Target, DUF3892 domain-containing protein: MVSEVGGVFMRYITQIHLEGGALHEHIARLRWKEGNVVGEASCEELVHWVKSGGDARVETRPTDVRIEVIDARPPYLRTKANGVLTDNLLELPRF

Starting nanobody, numbered sequentially along the chain: QVQLVESGGGMVQPGGSLRLSCAASGFTFRNDIMSWVRRAPGKGPEWVSVILPKGKTTSYADSVEGRFTISRDNAKNTLYLQMNSLKPEDTALYYCARFEMGTEGDKRYWGQGTQVTVSS

In silico complex, binder last:
């Protein structure tokens, strides 16, 4: 019986869906994993979740990179490593 | 100052090929996402292709996938678009676009464009 919900877990973004272009602002949907659980969310849903304290990352070497919200119109997601914005989301497989 | 200069456009018959170039200066070319955007007569801008800084990851609009190939030469600060199997609907002004990373949000820069005309 699954009873534990509401803990703070890390979501690893594994795939992206682009619409209208191929830049960060064009990421429309994202697929993620959290342990053995997989999910899919719109960019808007994930932006809201990250703004609410959610921990989303892209798995990479030597360390994972965190996803942050870029306060644009509309807001979008981007990875950041060592204080510098990076392109790890755009490097992910597409669906 | 940032400069993007497109070249290689021209008139070609359907089924033909063209190779566009974009000479870049005034920034660290190898760090930036580069793109081709086109504007057909009477239409708004349409993205064509995107290439990430290292040149490994590329993306294409459905209308050109399989026919166009984006590439970059980071040693020469040059972006390319190889266009094969050209169709009349590819007729447009083609722009080289730069997206500056890692500062006060992404900034966008455009060149002057190079005209491609596909007609019999």

All structures and changes in binding described here were predicted, not measured.

## Trial 1: S59D and M101F

In the starting nanobody, the initial reference, S59 in CDR2 hydrogen-bonded to target R94, and M101 in CDR3 lay against target R78, T86 and D87. With S59D and M101F together, predicted binding worsened, and both were dropped. The variant could not be placed reliably, so its contacts were unknown. A rigid ring may have fitted less well than flexible methionine, but either mutation could have been responsible.

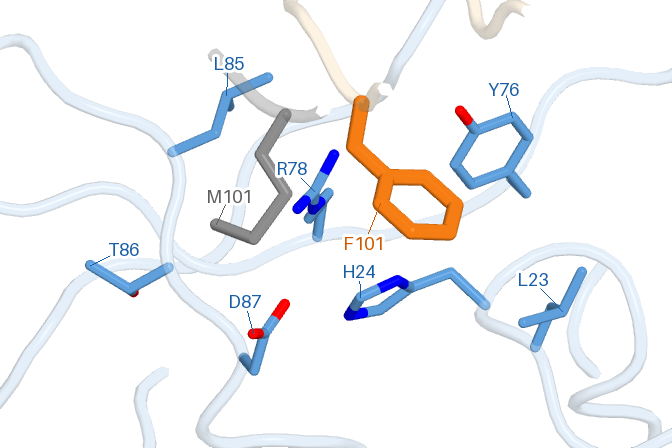
M101F overlaid on the reference pose near target R78, T86 and D87, with the old side chain gray, the new one orange and target residues blue. These views use one predicted model apiece and draw its polar contacts as dashes; the discussion ignores those that don't recur across predictions.

## Trial 2: I33H and L52H

Histidine replaced both I33 in CDR1, which touched target D87, and L52 in CDR2, which rested on the target's helical L90 and E91. The variant's modelled binding was weaker than that of the reference, which stayed in place. No dependable pose emerged. Polar rings were plausibly poor substitutes for aliphatic packing at one or both sites.

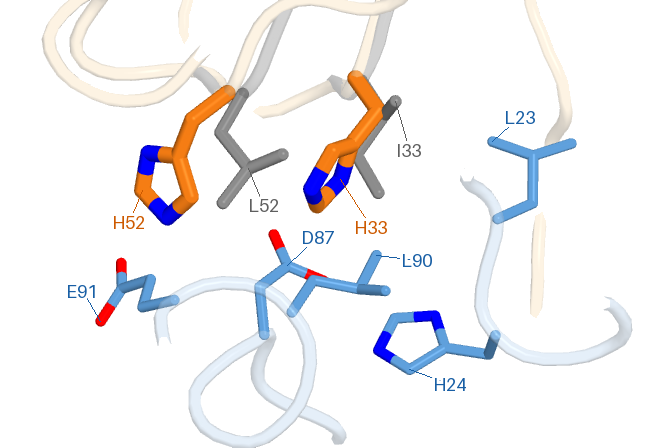
I33H and L52H overlaid on the reference pose, with target D87, L90 and E91.

## Trial 3: V50F

V50F enlarged a CDR2 residue that sat against the target loop at A22 and L23. The mutation was predicted to destabilize binding and was set aside. Although the new geometry was uncertain, the result suggested that the space beside this loop suited valine and had little room for an aromatic ring.

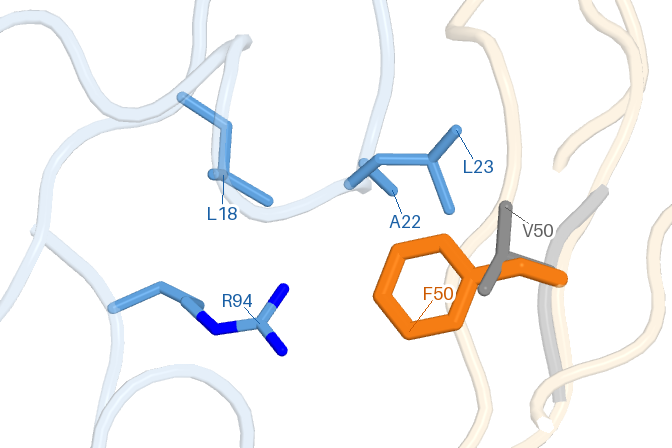
V50F superimposed on the reference pose beside target A22 and L23.

## Trial 4: S59P

S59P removed the CDR2 serine that hydrogen-bonded to target R94. Relative to the reference, it made a poorer predicted binder and was not kept. Its contacts could not be assigned with confidence. Proline has no hydroxyl and restricts the backbone, so a lost hydrogen bond or local distortion could have explained the decline.

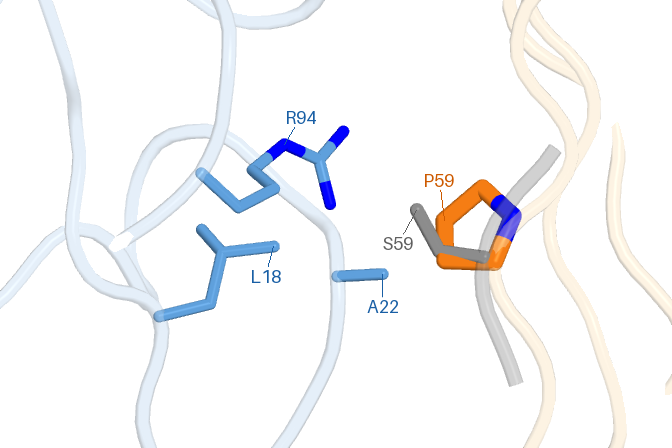
S59P with target L18, A22 and R94.

## Trial 5: G102M and D106Q

Both mutations fell in CDR3, where G102 only grazed target R78 and L85, while D106 made a hydrogen bond to target Y76 and a salt bridge with R78. Checked in silico, the pair looked like a downgrade and was discarded. The binding mode was unresolved. Glutamine lacks the charge for that salt bridge, a plausible cost, though methionine's bulk at 102 may also have mattered.

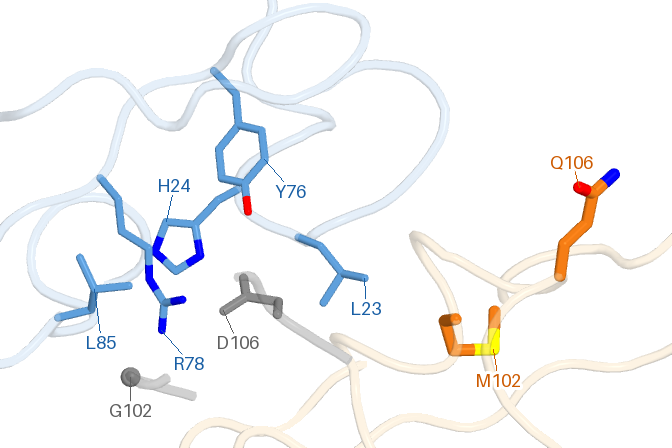
D106Q and G102M laid onto the reference pose, with target Y76, R78 and L85.

## Trial 6: L52S

L52S shortened the CDR2 side chain that contacted target L90 and E91. The computed verdict was that binding worsened, leaving the reference unchanged. There was no trustworthy pose to inspect, but this single mutation suggested that leucine's nonpolar bulk against the helix was useful and that a small, polar serine could not replace it.

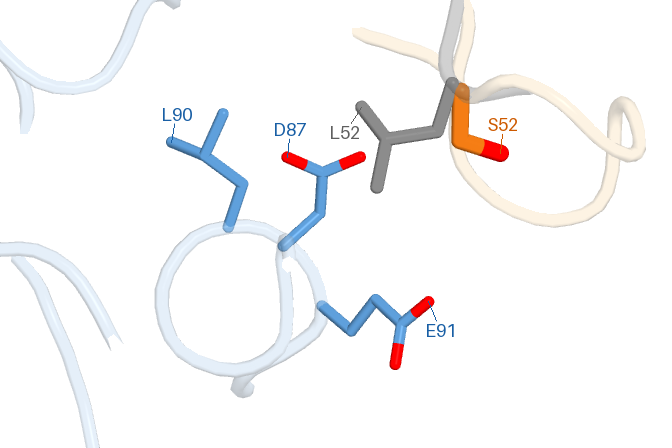
L52S overlaid on the reference pose near target D87, L90 and E91.

## Trial 7: M101Q

M101Q put an amide in place of the CDR3 methionine lying against target R78, T86 and D87. In this variant, predicted binding was stronger, and it became the reference. Q101 still leaned on target R78 and now hydrogen-bonded to both R78 and D87. Glutamine probably suited this charged patch because it has roughly methionine's reach and can both donate and accept hydrogen bonds.

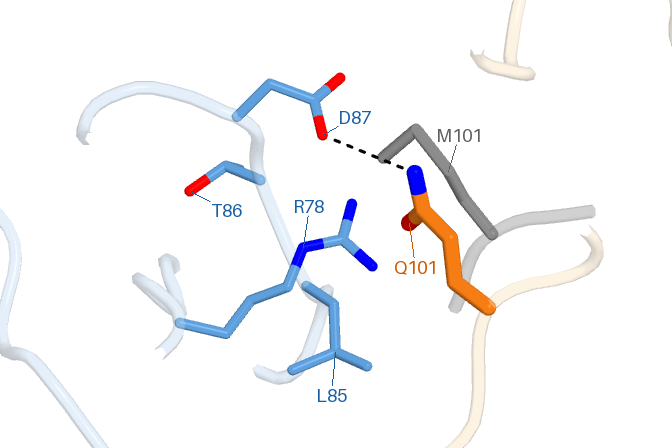
M101Q with target R78, L85, T86 and D87.

## Trial 8: V50W and L52V

In CDR2, V50W enlarged the residue facing target A22 and L23, while L52V shortened the one then touching target D87, L90 and E91. The pair was computed to be strongly destabilizing for binding and was rejected. No reliable complex was obtained. Crowding at 50 and lost reach at 52 would both fit the earlier single mutations, although their shares could not be separated.

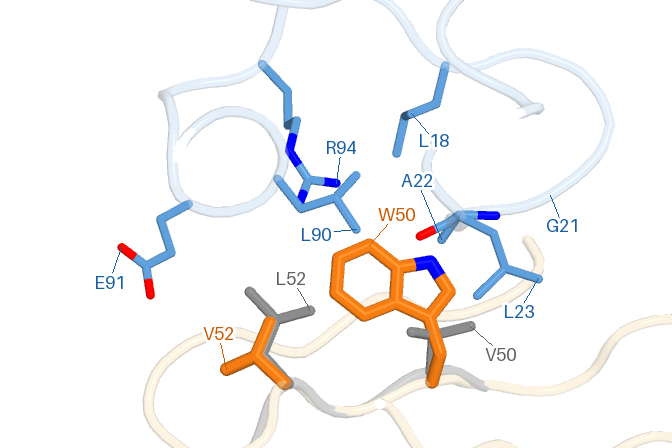
V50W and L52V superimposed on the reference pose, with target A22, L23, L90 and E91.

## Trial 9: P53N, G102W and R108H

P53 in CDR2 had brushed target D87. In CDR3, G102 had made marginal contact with target I70 and L85, and R108 had formed a salt bridge with target E25. Relative to the reference, the three mutations made a far poorer predicted binder, and none was retained. Without a credible pose, the cause stayed open: tryptophan's size, altered loop shapes or the loss of arginine could each have contributed.

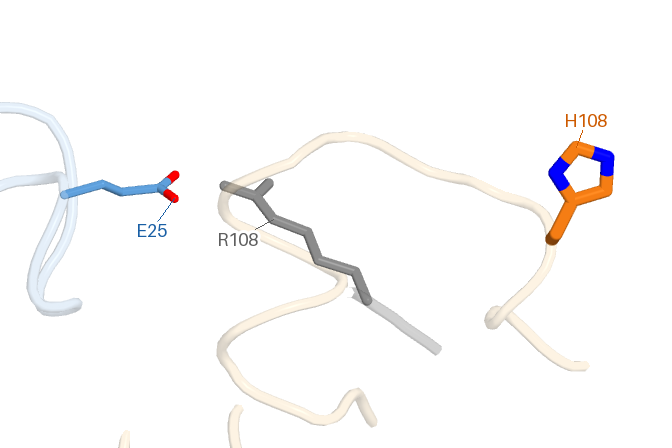
R108H laid onto the reference pose beside target E25.

## Trial 10: Q101E and E104I

Q101E added a charge to the CDR3 residue hydrogen-bonded to target R78 and D87, and E104I removed one from a residue skimming target I70, D71 and A72. In silico, this looked like a large downgrade, so the reference stood. The variant's placement was uncertain. Glutamate at 101 would lose the amide's donor and might repel target D87, but an effect of E104I could not be excluded.

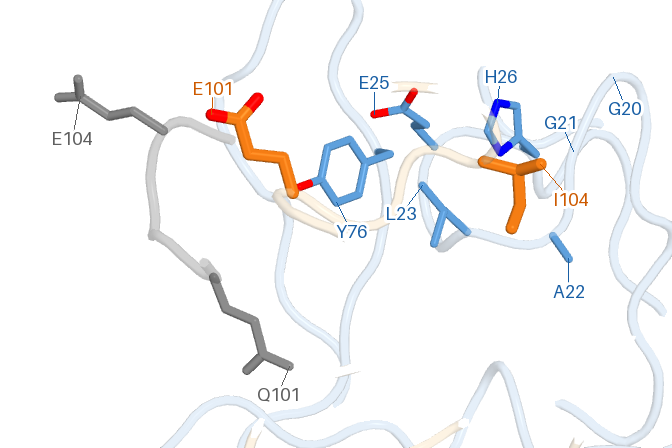
Q101E and E104I overlaid on the reference pose, with target residues including L23, E25 and Y76.

## Trial 11: T103E and R108E

Glutamate replaced two CDR3 residues: T103, whose backbone hydrogen-bonded to that of target D71, and R108, the salt-bridge partner of target E25. Predicted binding improved, and both mutations entered the reference.

E103 kept the backbone bond and gained a salt bridge with target K80, although it also lay near the like-charged target E68. E108 now placed a negative charge close to target E25. The K80 pairing may have outweighed these repulsions. Nothing in the contacts suggested a benefit from R108E, which was not tested alone.

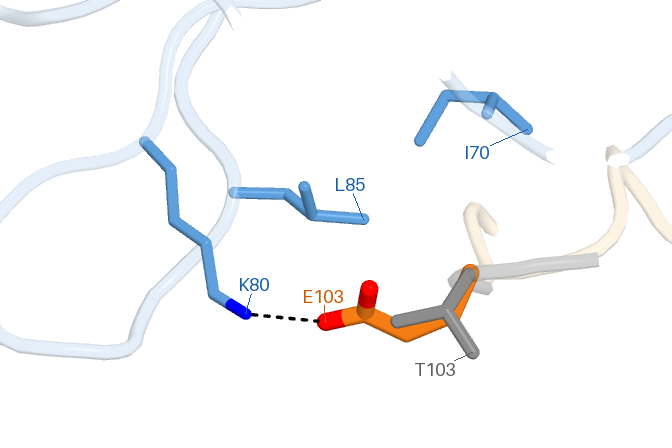
T103E with target I70, K80 and L85.

## Trial 12: E103F

E103F replaced the CDR3 glutamate that paired with target K80, lay near E68 and shared a backbone hydrogen bond with D71. Modelled binding was weaker than in the reference, so E103 stayed. F103 settled against target I70, K80 and L85, without the salt bridge or the D71 bond. Elsewhere, binder Q101 gained a backbone hydrogen bond with target R78, and binder E108 was no longer close to target E25. These gains apparently failed to repay the lost polar contacts.

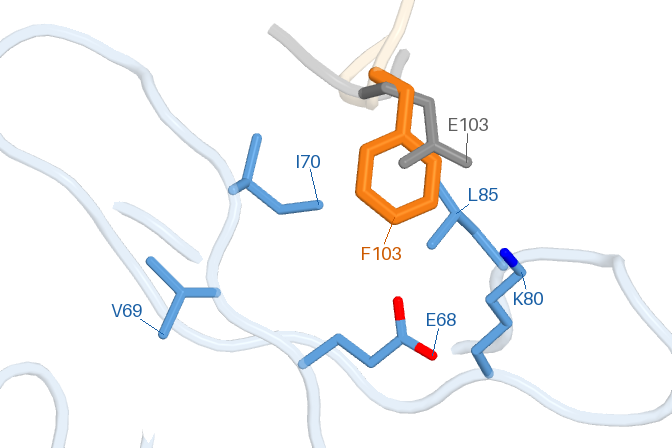
E103F with target E68, I70, K80 and L85.

## Trial 13: E103K

E103K reversed the charge of the same residue, the partner of target K80 and D71. The prediction classed it as destabilizing for binding, and glutamate was again retained. K103 only grazed target L85, losing both the salt bridge and the D71 bond, although binder Q101 gained a backbone hydrogen bond with target R78. Together with E103F, this suggested that the site favored an acid facing target K80, despite nearby E68.

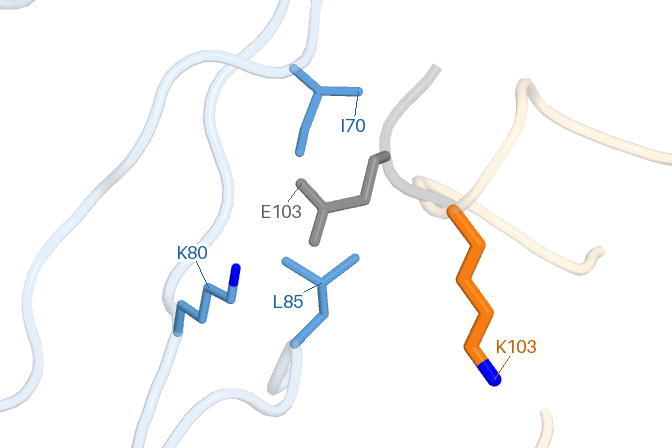
E103K with target I70, K80 and L85.

## Trial 14: F99S

F99S removed a CDR3 aromatic ring that rested on target L23. Relative to the reference, it made a better predicted binder and was carried forward. S99 scarcely reached L23, so the contacts did not explain the improvement. Phenylalanine may have imposed some strain on the surrounding loop, but that remained conjecture.

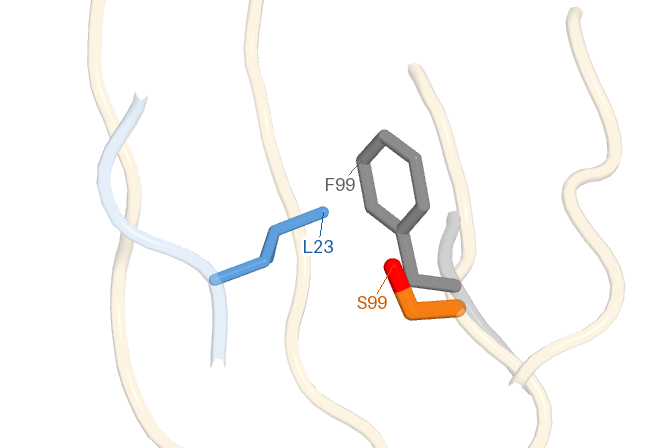
F99S beside target L23.

## Trial 15: R30S, S99H and G102T

R30 in CDR1 had no consistent contact with the target. In CDR3, S99 lightly touched target L23, as G102 did target I70 and L85. Checked computationally, the three mutations looked like an upgrade and joined the reference. H99 restored packing against L23, while S30 still lacked a steady partner and T102 remained marginal. Histidine offered the most visible explanation, but no variant isolated its contribution.

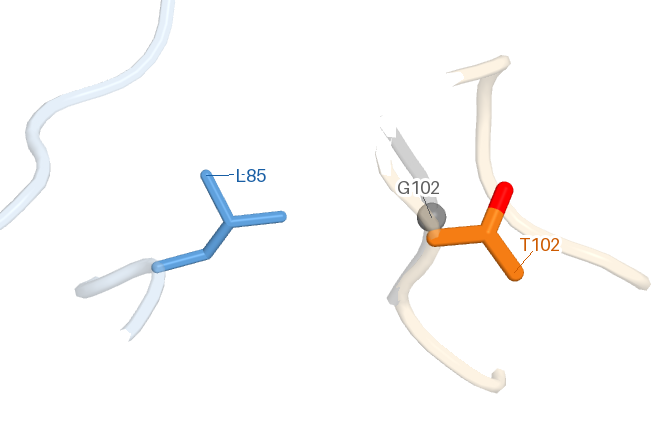
G102T beside target L85.

## Trial 16: H99Q and G105T

In CDR3, H99Q replaced the ring against target L23, and G105T added a side chain where glycine had skimmed target I70, A72 and Y76. Predicted binding worsened greatly, and neither was kept.

Q99 still contacted target L23, now joined by binder I33, and T105 merely brushed target A72. However, binder Q101 lost its hydrogen bond and packing with target R78, and binder E103 lost its backbone bond with target D71. This suggested a shift in CDR3, perhaps because threonine could not adopt glycine's conformation at 105, though H99Q may have contributed.

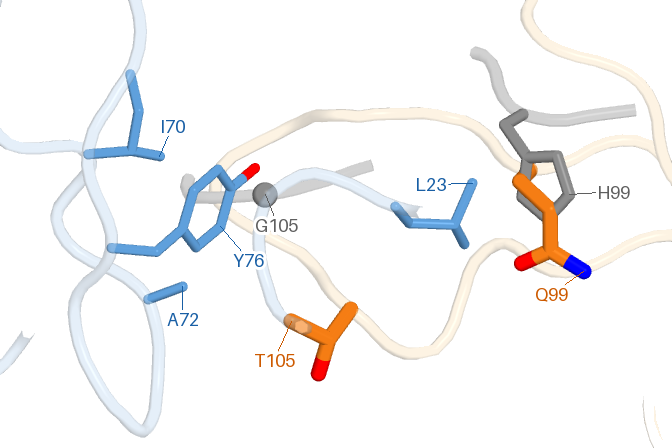
H99Q and G105T with target L23, I70, A72 and Y76.

## What the predictions favored

The best design came from trial 15 and was predicted to bind far better than the start, with a confidently modelled interface. It carried R30S, F99H, M101Q, G102T, T103E and R108E.

Final sequence: QVQLVESGGGMVQPGGSLRLSCAASGFTFSNDIMSWVRRAPGKGPEWVSVILPKGKTTSYADSVEGRFTISRDNAKNTLYLQMNSLKPEDTALYYCARHEQTEEGDKEYWGQGTQVTVSS

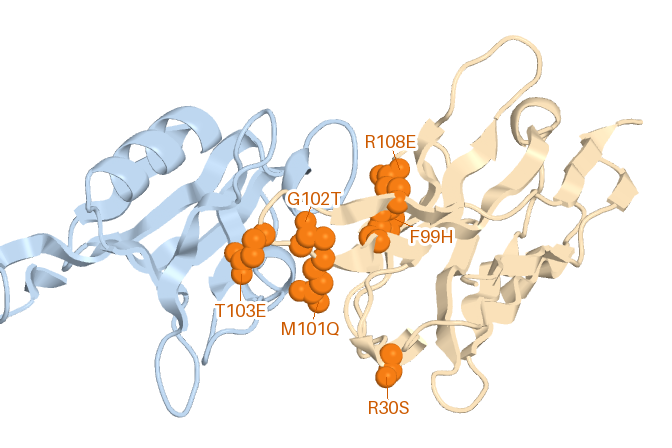
The final complex, with the target pale blue, the binder pale orange and side chains that differ from the start as orange spheres.

On one side of the interface, the predictions favored keeping nonpolar residues of suitable size: compact V50 against target A22 and L23, and longer L52 against target L90 and E91. Binder S59, hydrogen-bonded to target R94, was also worth keeping. Binder I33 contacted target D87 but was never mutated alone, and framework W47 covered target G20, G21 and A22 but was never varied.

In CDR3, they favored matched polar groups: an amide at 101 for target R78, and an acid at 103 for target K80, with its backbone bonded to target D71. Binder D106 ended with a backbone hydrogen bond to target Y76, without its initial salt bridge. At 99, facing target L23, serine outperformed phenylalanine, and histidine featured in the best combination. Binder E108 remained near the like-charged target E25, and its individual value, like that of binder S30 and T102, was unresolved.

The predictions argued against aromatic bulk at binder position 50, a small polar residue at 52, proline at 59, and phenylalanine or lysine at 103. Less certainly, because these came only in combinations, they also disfavored an acid at 101, large side chains at 102, and replacing G105 or D106.